# Refining an antibody Fv against YobA, step by step

The target is the Escherichia coli protein YobA: HAHLTHQYPAANAQVTAAPQAITLNFSEGVETGFSGAKITGPKNENIKTLPAKRNEQDQKQLIVPLADSLKPGTYTVDWHVVSVDGHKTKGHYTFSVK

The starting antibody Fv is: VH: QVQLVQSGAEVKKPGASVKVSCKAFGYTFTDFAIHWVRQAPGQGLEWVGWILPDDGFIRYAQKFQGRVTMTRDTSISTAYMELSRLRSDDTAVYYCARVPSDIPGSGLLYWGQGTMVTVSS VL: DIQMTQSPSSVSASVGDRVTIACQASQSISDSLNWYQQRPGKAPQLLIYKASNLLSGVPSRFSGSGSGTDFTLTINSLQPEDFATYYCQQTYLPPFTFGGGTKLEIK

Predicted structure:
């Protein structure tokens, strides 16, 4: 099953520029049709995302584009993926925007 | 302890369909995809696809898209593979298989005993 | 689809010999390669996963190496039970294609 190995923004990071997308790197390839992330804002609001996609040059990276700029505050990312061999995993982390 | 037990051999005519079952024992059926792999007599192994029993998510090899349907019944821990519009070159042993629990990105560790499907006129 | 080319298609060897089997992918698959042993009338049995990792219970005379496109399975000091057919399989991208197999026969 896939493990999250790297993310941008990183867990517990405080970034000064609002990201245009969340990126999630995994230990094995992921299925885009069954994978994604839910992002919750500092006021517990749902953050609108565009459909998740896989990096064409890295089958282990999921890209979740953001629909709008993020305002300052702490965001929670709840991710779920299905690996290409059919195993589900999930996790969560936070990051902040100045 | 993990065991996959398949339905018995089938003889079919061209144009018919076959449905092979794979009953799972010794683990939580919904946690792992069941893969299907076939082997024509005297030939190599060919991956057909997988089904994840939890949500019914499927992935088929493109070669079988439109002819294969994978389903499951979680109440009896059983996965199914149905192949339609059978041709003589679909004659093969069909295996169900599963990855190990504790080795990410691994190969297929647990295999059913195989189901021989013979397609002849 | 990623093509897996396995060579040789058969090899004749004696007990005690060292045998090397090659597997080549049509594109990089990183280390996402598995090796299986299949005896006649039996389902395949996983030997090696992620190119070089020996499954628990597999004898240490088996080893795997490679990354990218070129992979090898090596059997040191062949035993009578090793005469079987061997398959590689990539698990980088579906469909999870197998090599054509290598039949290892007693000389």
């Amino acid at each position: 099953h896939a493990h999250l190995t790297h993310q941008y923004p990183a867990a517990n990071a405080q970034v000064t520029a609002a990201p245009q997308a969340i990126t999630l790197n995994f230990s094995e390839g992921v299925e885009t049709g069954f994978s994604g992330a839910k992002i919750t804002g500092p006021k517990n609001e749902n953050i609108k995302t565009l459909p998740a996609k896989r990096n064409e040059q890295d089958q282990k990276q999921l890209i979740v584009p953001l629909a709008d700029s993020l305002k300052p505050g702490t965001y929670t990312v709840d991710w779920h993926v299905v690996s290409v061999d059919g195993h589900k995993t999930k996790g969560h982390y936070t990051f902040s925007v100045k | 302890q993990v065991q996959l037990v398949q339905s018995g051999a089938e003889v079919k005519k061209p144009g018919a369909s076959v449905k092979v079952s794979c009953k799972a024992f010794g683990y939580t059926f919904t946690d792992f995809a069941i893969h299907w792999v076939r082997q024509a007599p005297g030939q190599g192994l060919e991956w057909v696809g997988w089904i994840l029993p939890d949500d019914g998510f499927i992935r088929y090899a493109q070669k079988f898209q439109g002819r294969v349907t994978m389903t499951r019944d979680t109440s009896i821990s059983t996965a199914y593979m149905e192949l339609s519009r059978l041709r003589s070159d679909d004659t093969a042993v069909y295996y169900c298989a599963r990855v190990p629990s504790d080795i990410p990105g691994s190969g297929l560790l647990y295999w059913g005993q195989g189901t021989m499907v013979t397609v002849s006129s | 689809d990623i093509q897996m080319t396995q060579s040789p298609s058969s090899v004749s060897a004696s007990v005690g010999d060292r045998v090397t089997i090659a597997c080549q992918a049509s594109q990089s698959i990183s280390d996402s390669l598995n090796w299986y042993q299949q005896r006649p009338g039996k389902a395949p049995q996983l030997l090696i996963y992620k190119a070089s990792n020996l499954l628990s219970g597999v004898p240490s005379r088996f080893s795997g190496s490679g990354s990218g496109t070129d992979f090898t399975l090596t059997i040191n000091s062949l035993q009578p039970e090793d005469f079987a057919t061997y398959y590689c399989q990539q698990t980088y991208l579906p469909p999870f294609t197998f090599g054509g197999g290598t039949k290892l026969e007693i000389k």

The site combines a YobA strand region (Val82, Ser83, Gly86, His87 and Lys88) with the loop residues Val84 and Asp85. Other loops contribute residues including Glu28, Glu31, Phe34, Arg54, Gln59 and Lys60. Every structure and binding effect here is computed; none is measured.

Antibody residues carry H: or L: for the heavy or light chain and are numbered sequentially along each chain. Residues without a prefix belong to YobA. Each step modifies the template, the best design so far.

## Step 1: H:F57L

Leucine replaces H:Phe57 in CDR-H2. The starting design has no reliable binding pose, so the ring's contacts are unknown. Against this first template, the substitution likely ties on binding. The variant cannot be placed reliably either, leaving no contacts to interpret, and the template stays.

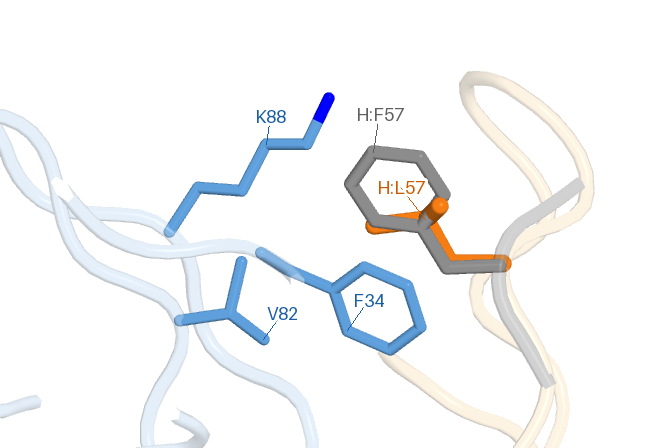
H:F57L, with the old side chain in gray, the new one in orange, and YobA's Phe34, Val82 and Lys88 in blue. Only one of the repeated predictions is pictured each time, with dashes for its possible hydrogen bonds; a bond that most other predictions lack is treated as absent in the text.

## Step 2: L:S32D/L:F96W

L:Ser32 in CDR-L1 becomes aspartate and L:Phe96 in CDR-L3 becomes tryptophan, again with no known prior contacts. Following these substitutions, the complex is predicted to be more stable, and both enter the template.

L:Asp32 forms a salt bridge with Lys60, and L:Trp96 rests against Asp85. A charge pair and a broader ring could each help anchor the antibody, but this step cannot separate their effects.

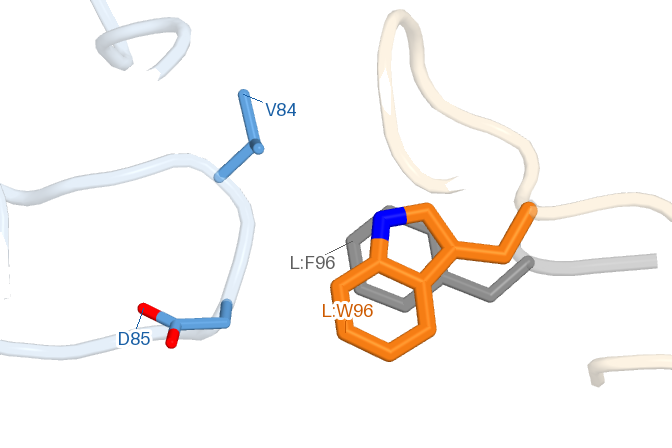
L:F96W beside YobA's Val84 and Asp85.

## Step 3: H:L52I

H:Leu52 in CDR-H2, which lies against Lys88, becomes isoleucine. The resulting sequence is predicted to bind slightly more loosely, so leucine stays.

Isoleucine reaches Val82 and Gly86 as well as Lys88. Some contacts appear elsewhere, but H:Trp50 loses Asp85, H:Phe57 loses Val82 and L:Tyr92 loses Lys60. Branching closer to the backbone may nudge the interface enough to outweigh the gains.

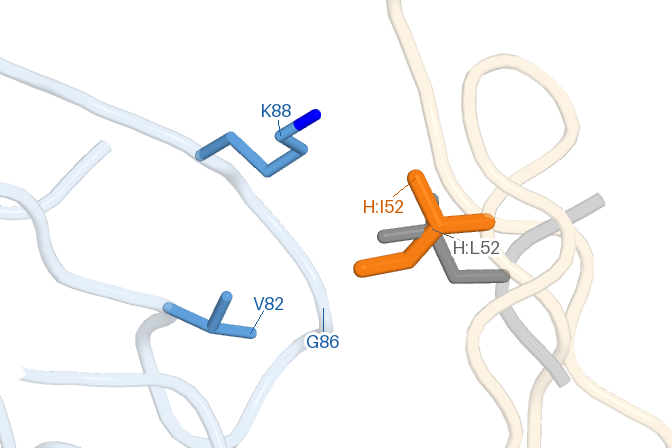
H:L52I with YobA's Val82, Gly86 and Lys88.

## Step 4: H:D54K/H:R59K

Two CDR-H2 residues become lysine: H:Asp54, which forms a salt bridge with Lys88, and H:Arg59, which forms one with Glu31. Against the template, the pair likely loses heavily on binding and is dropped.

No dependable pose remains. H:Lys54 would put a positive charge near Lys88, while H:Lys59 keeps its charge but lacks arginine's broad hydrogen-bonding group. Either or both could be responsible.

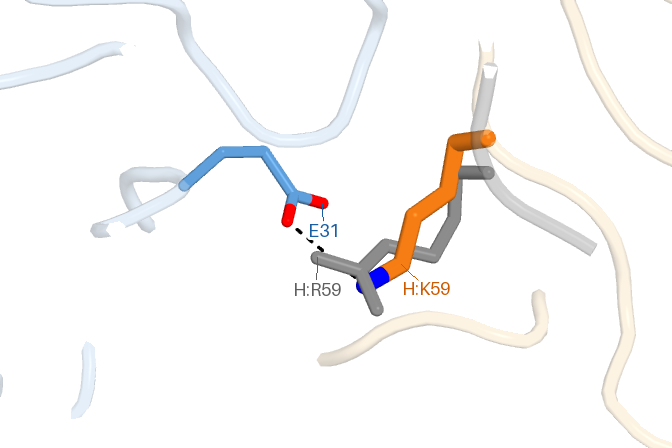
H:R59K near YobA's Glu31.

## Step 5: L:P94T

L:Pro94 in CDR-L3, which touches Val84, becomes threonine. Following this substitution, the modelled complex is far more stable, and L:Thr94 joins the template.

Threonine keeps the Val84 contact and both touches and hydrogen-bonds to Glu31, which H:Trp50 no longer reaches. Its methyl and hydroxyl groups probably suit a spot between a hydrophobic residue and an acid, where proline has no hydrogen bond to donate.

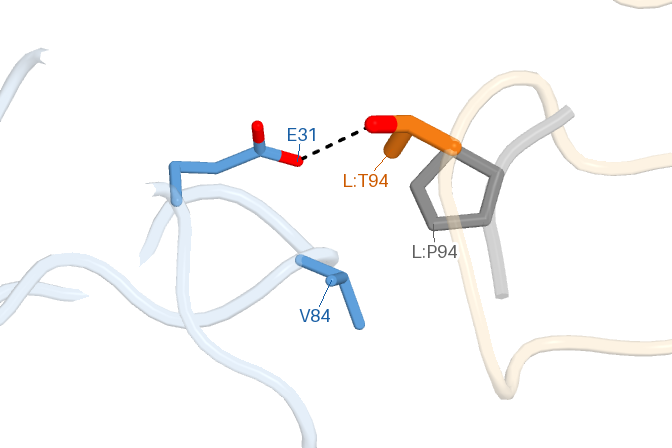
L:P94T with YobA's Glu31 and Val84.

## Step 6: L:K50E

L:Lys50 in CDR-L2 sits near the like charge of Lys60 and becomes glutamate. This sequence is predicted to bind more loosely, so lysine is retained.

The glutamate finds no lasting partner. H:Phe32 loses His87 and the H:Gly105 backbone loses its hydrogen bond to Glu28, although the H:Asp31 backbone gains one to His87. Reversing the charge seems to disturb other contacts without creating a salt bridge.

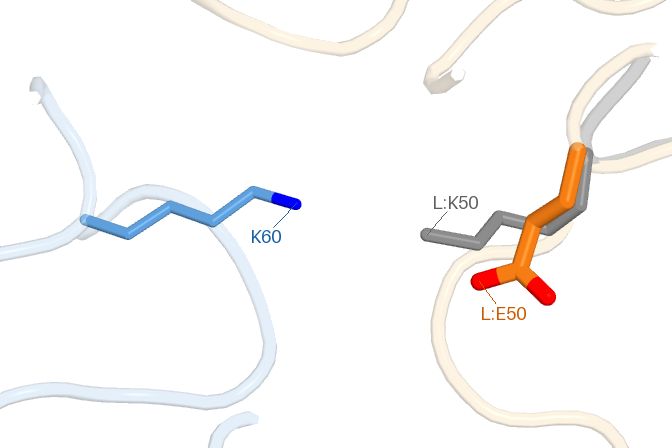
L:K50E and YobA's Lys60.

## Step 7: H:F57W

H:Phe57, which in this template contacts Phe34, Val82 and Lys88, becomes tryptophan. Against the template, it likely ties on binding and is not adopted.

Tryptophan meets the same partners. H:Pro104 gains contact with His3, while H:Trp50 and H:Arg59 lose packing against Phe34 and Glu31, respectively. The extra ring area appears to offer no net benefit.

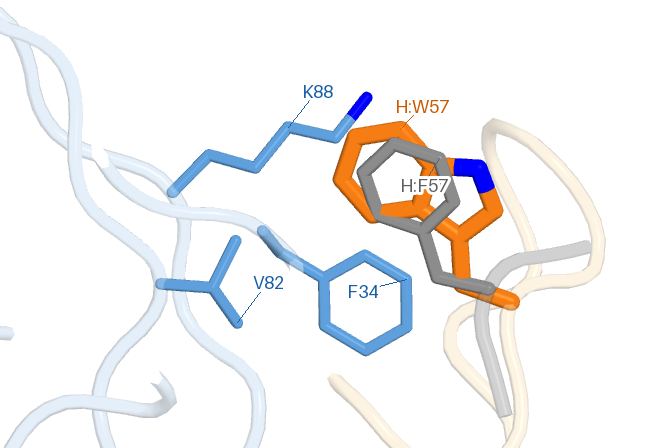
H:F57W with YobA's Phe34, Val82 and Lys88.

## Step 8: L:W96F

L:Trp96, now against Val84 and Asp85, returns to phenylalanine. Following the reversal, the complex is predicted to be less stable, so tryptophan stays.

Phenylalanine touches the same residues, but L:Thr94 loses its hold on Glu31 and L:Tyr92 leaves Lys60. New heavy-chain backbone hydrogen bonds apparently fail to compensate. This isolates one substitution from step 2 and suggests that the larger ring helps position the rest of CDR-L3.

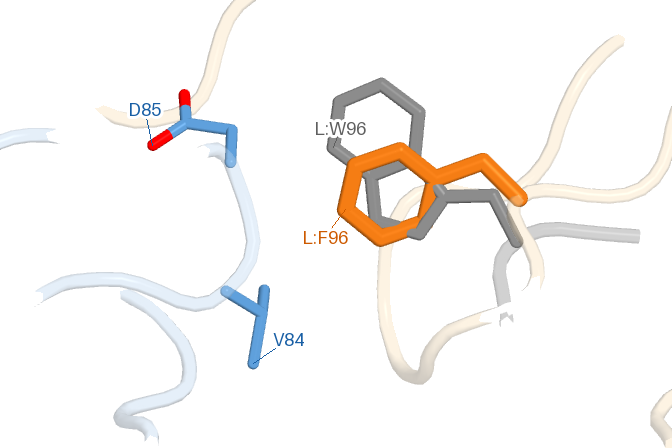
L:W96F beside YobA's Val84 and Asp85.

## Step 9: H:W50E

Glutamate replaces H:Trp50 in CDR-H2, which contacts Phe34, Val82, Asp85 and Gly86 and hydrogen-bonds to the Val84 backbone. The sequence is expected to bind far more loosely and is set aside.

Its pose is uncertain. Removing a broad ring and its hydrogen-bond donor is probably costly, and so is bringing an acid near Asp85.

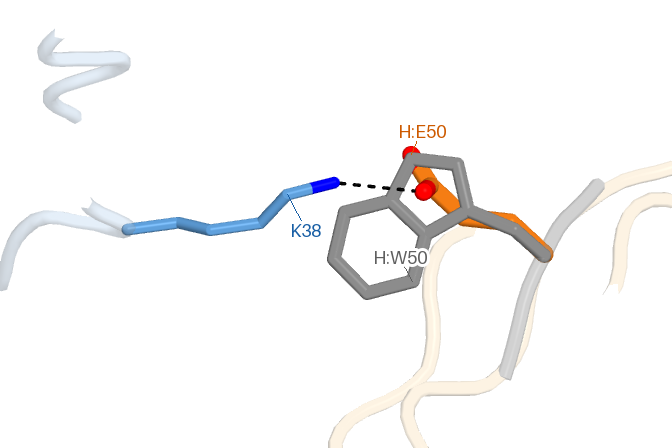
H:W50E with YobA's Lys38, the old antibody overlaid on the new pose.

## Step 10: H:L52S

H:Leu52, still against Lys88, becomes serine. Compared with the template, this likely ties on binding, and leucine remains.

Serine only grazes Gly86. Elsewhere, H:Asp55 gains packing against Lys88 and the H:Ala33 backbone bonds to His87, while L:Thr94 loses packing against Glu31. Together with step 3, this suggests that hydrophobic bulk here contributes little.

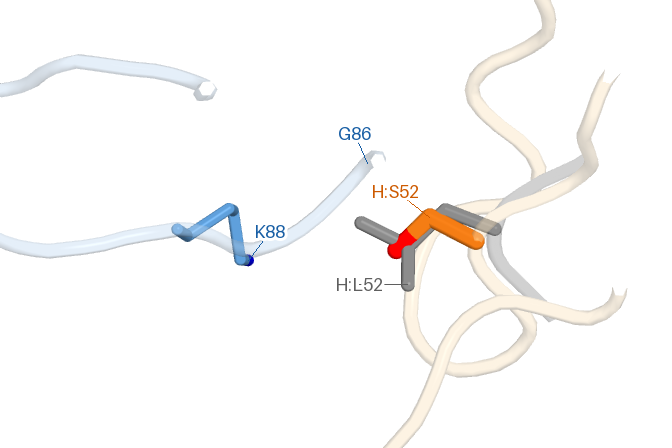
H:L52S with YobA's Gly86 and Lys88.

## Step 11: L:T94N

Asparagine replaces L:Thr94, which touches Val84 and Glu31 and hydrogen-bonds to the latter. Following the substitution, the computed complex is less stable, so threonine is kept.

Asparagine preserves those contacts and even adds a hydrogen bond to the Val84 backbone. However, H:Phe32, H:Arg59 and L:Tyr92 lose packing, alongside gains elsewhere. Threonine's compact shape may matter more than an extra hydrogen bond.

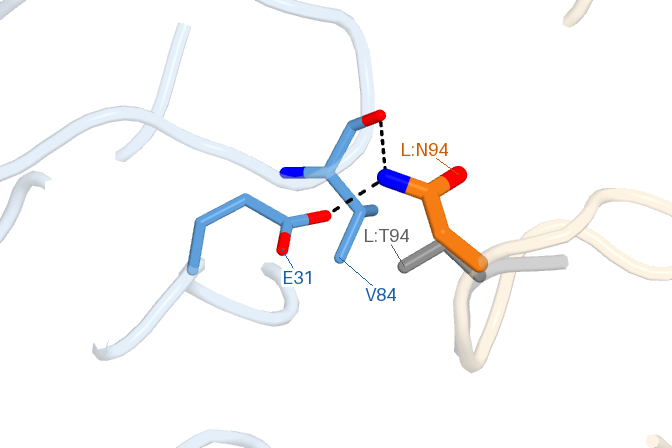
L:T94N with YobA's Glu31 and Val84.

## Step 12: H:F57L

Leucine again replaces H:Phe57, whose partners are Phe34, Val82 and Lys88. The sequence containing it is predicted to bind more tightly and becomes the template.

Leucine keeps Phe34 and Val82 but releases Lys88, and L:Leu93 gains contact with Arg54. A smaller hydrophobic group may let the antibody settle better than either aromatic ring does. The tie in step 1 suggests that this benefit depends on an already established interface.

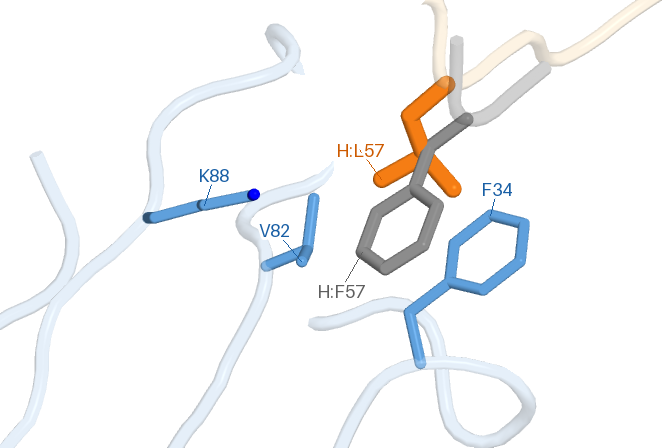
H:F57L beside YobA's Phe34, Val82 and Lys88.

## Step 13: H:F32L/H:H35N

In CDR-H1, leucine replaces H:Phe32, which rests on His87. Asparagine replaces H:His35, which touches Asp85 and hydrogen-bonds to its backbone. Against the template, the pair likely loses on binding, and neither is kept.

H:Leu32 scarcely reaches His87, and H:Asn35 makes no persistent contact. Both smaller side chains seem to fall short of their partners, though their separate costs are unknown.

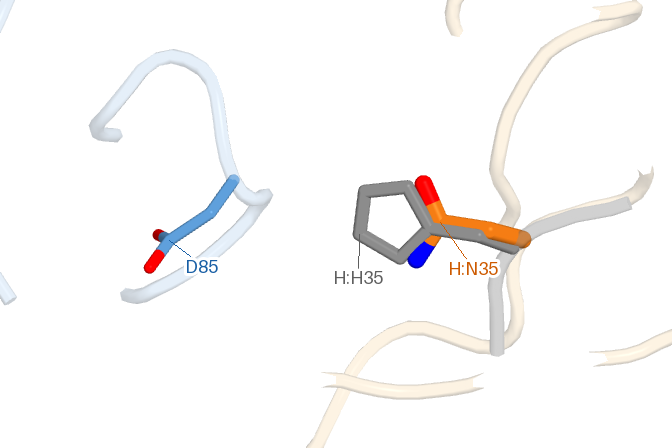
H:H35N and YobA's Asp85.

## Step 14: L:L93S

L:Leu93 in CDR-L3, lying against Arg54 and Gln59, becomes serine. Following this change, the complex is predicted to be less stable, and leucine stays.

Serine keeps Gln59 but loses Arg54, with no other contacts changing. Arginine offers a packing surface as well as a charge, and serine is probably too short to use it.

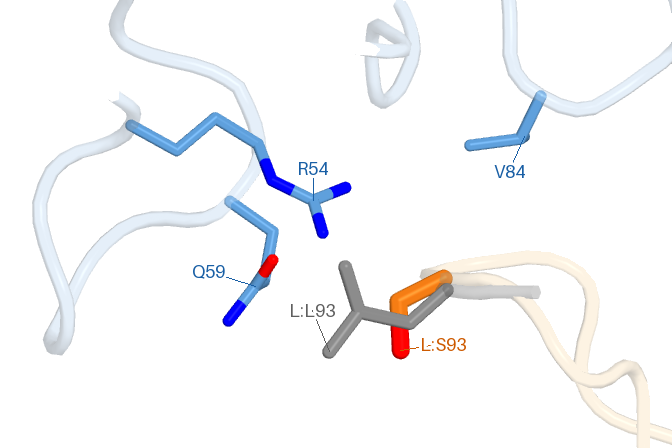
L:L93S with YobA's Arg54, Gln59 and Val84.

## Step 15: H:A33Y/H:W50L

H:Ala33 in CDR-H1, which touches Gly86, becomes tyrosine. H:Trp50, which covers Val82, Asp85 and Gly86 and bonds to the Val84 backbone, becomes leucine. This sequence is predicted to bind far more loosely and is discarded.

The antibody can no longer be placed with confidence. Tyrosine may crowd Gly86, and leucine cannot supply tryptophan's hydrogen bond. The result is consistent with step 9 but isolates neither substitution.

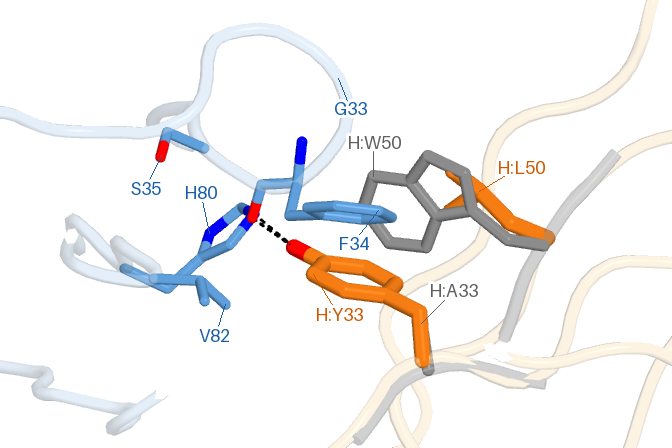
H:A33Y/H:W50L with YobA's Gly33, Phe34, Ser35, His80 and Val82, the old antibody overlaid on the new pose.

## Step 16: L:D32Q/L:T94Y

Glutamine replaces L:Asp32, the salt-bridge partner of Lys60, and tyrosine replaces L:Thr94, which engages Glu31 and Val84. Against the template, the pair likely loses by a wide margin and is not carried forward.

No clear pose emerges. Neutral glutamine cannot form the salt bridge, and tyrosine may be too large for its position, so both could contribute.

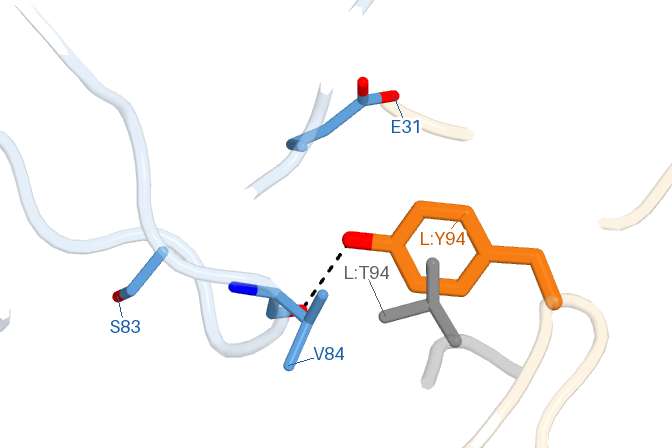
L:T94Y with YobA's Glu31, Ser83 and Val84.

## Step 17: H:F32Y

H:Phe32, against His87, becomes tyrosine. Following the substitution, the modelled complex is about equally stable, and the template is unchanged.

Tyrosine keeps the His87 contact, and H:Arg59 gains one with Phe34. The ring appears to do the work, with the added hydroxyl merely tolerated.

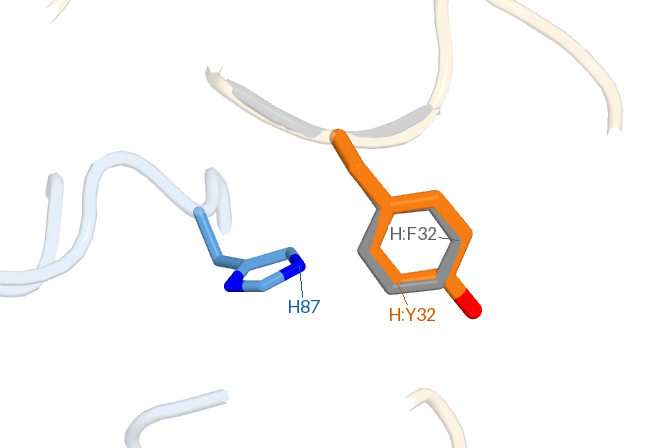
H:F32Y beside YobA's His87.

## Step 18: L:T94Y

Tyrosine replaces L:Thr94 beside Glu31 and Val84, this time with L:Asp32 intact. The sequence is predicted to bind far more loosely, so threonine remains.

The pose is again unreliable, plausibly because the ring cannot fit where threonine sits. Tyrosine alone thus suffices for a large predicted loss, and step 16 reveals little about the cost of L:D32Q.

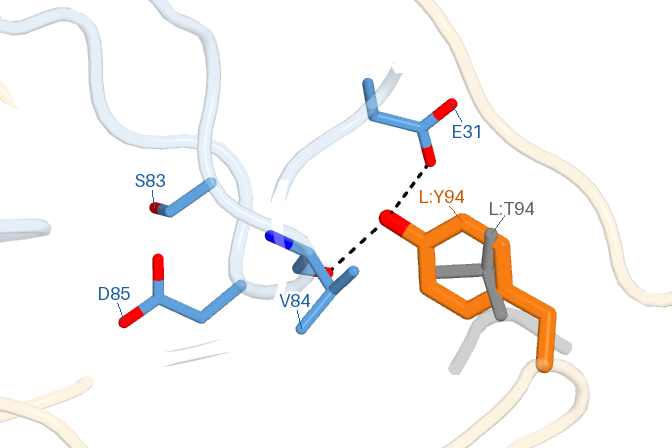
L:T94Y with YobA's Glu31, Ser83, Val84 and Asp85.

## The resulting design: H:F57L/L:S32D/L:P94T/L:F96W

The best design in the series is the template from step 12: VH: QVQLVQSGAEVKKPGASVKVSCKAFGYTFTDFAIHWVRQAPGQGLEWVGWILPDDGLIRYAQKFQGRVTMTRDTSISTAYMELSRLRSDDTAVYYCARVPSDIPGSGLLYWGQGTMVTVSS VL: DIQMTQSPSSVSASVGDRVTIACQASQSISDDLNWYQQRPGKAPQLLIYKASNLLSGVPSRFSGSGSGTDFTLTINSLQPEDFATYYCQQTYLTPWTFGGGTKLEIK

It is predicted to bind far better than the starting design, with moderate confidence in the modelled interface.

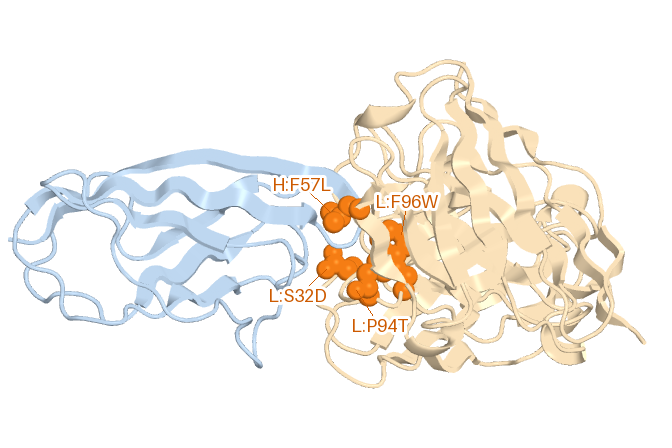
The whole final complex, with YobA in pale blue, the antibody in pale orange and the side chains that differ from the start as orange spheres.

## What YobA wants from a binder

The predictions favor broad rings around the stretch from Val82 to Gly86, supplied by H:Trp50 and L:Trp96. Beside them, H:His35 bonds to the Asp85 backbone and the small H:Ala33 meets Gly86. At L:94 they favor threonine, compact and able to engage both Val84 and Glu31. Leucine is preferred at H:57, against Phe34 and Val82, and at L:93, against Arg54 and Gln59. Phenylalanine or tyrosine serves at H:32, and leucine or serine at H:52.

Around this core, the modelled interface pairs H:Asp54 and H:Asp55 with Lys88, H:Arg59 with Glu31, and L:Asp32 with Lys60, although no step isolates any of these salt bridges.

The predictions argue against replacing either tryptophan, placing a bulky ring at L:94, shortening L:93, shrinking H:32 and H:35 together, or putting lysines at both H:54 and H:59. They also disfavor glutamate at L:50 and asparagine at L:94, so a locally attractive charge or hydrogen bond should be weighed against its effect on the whole interface.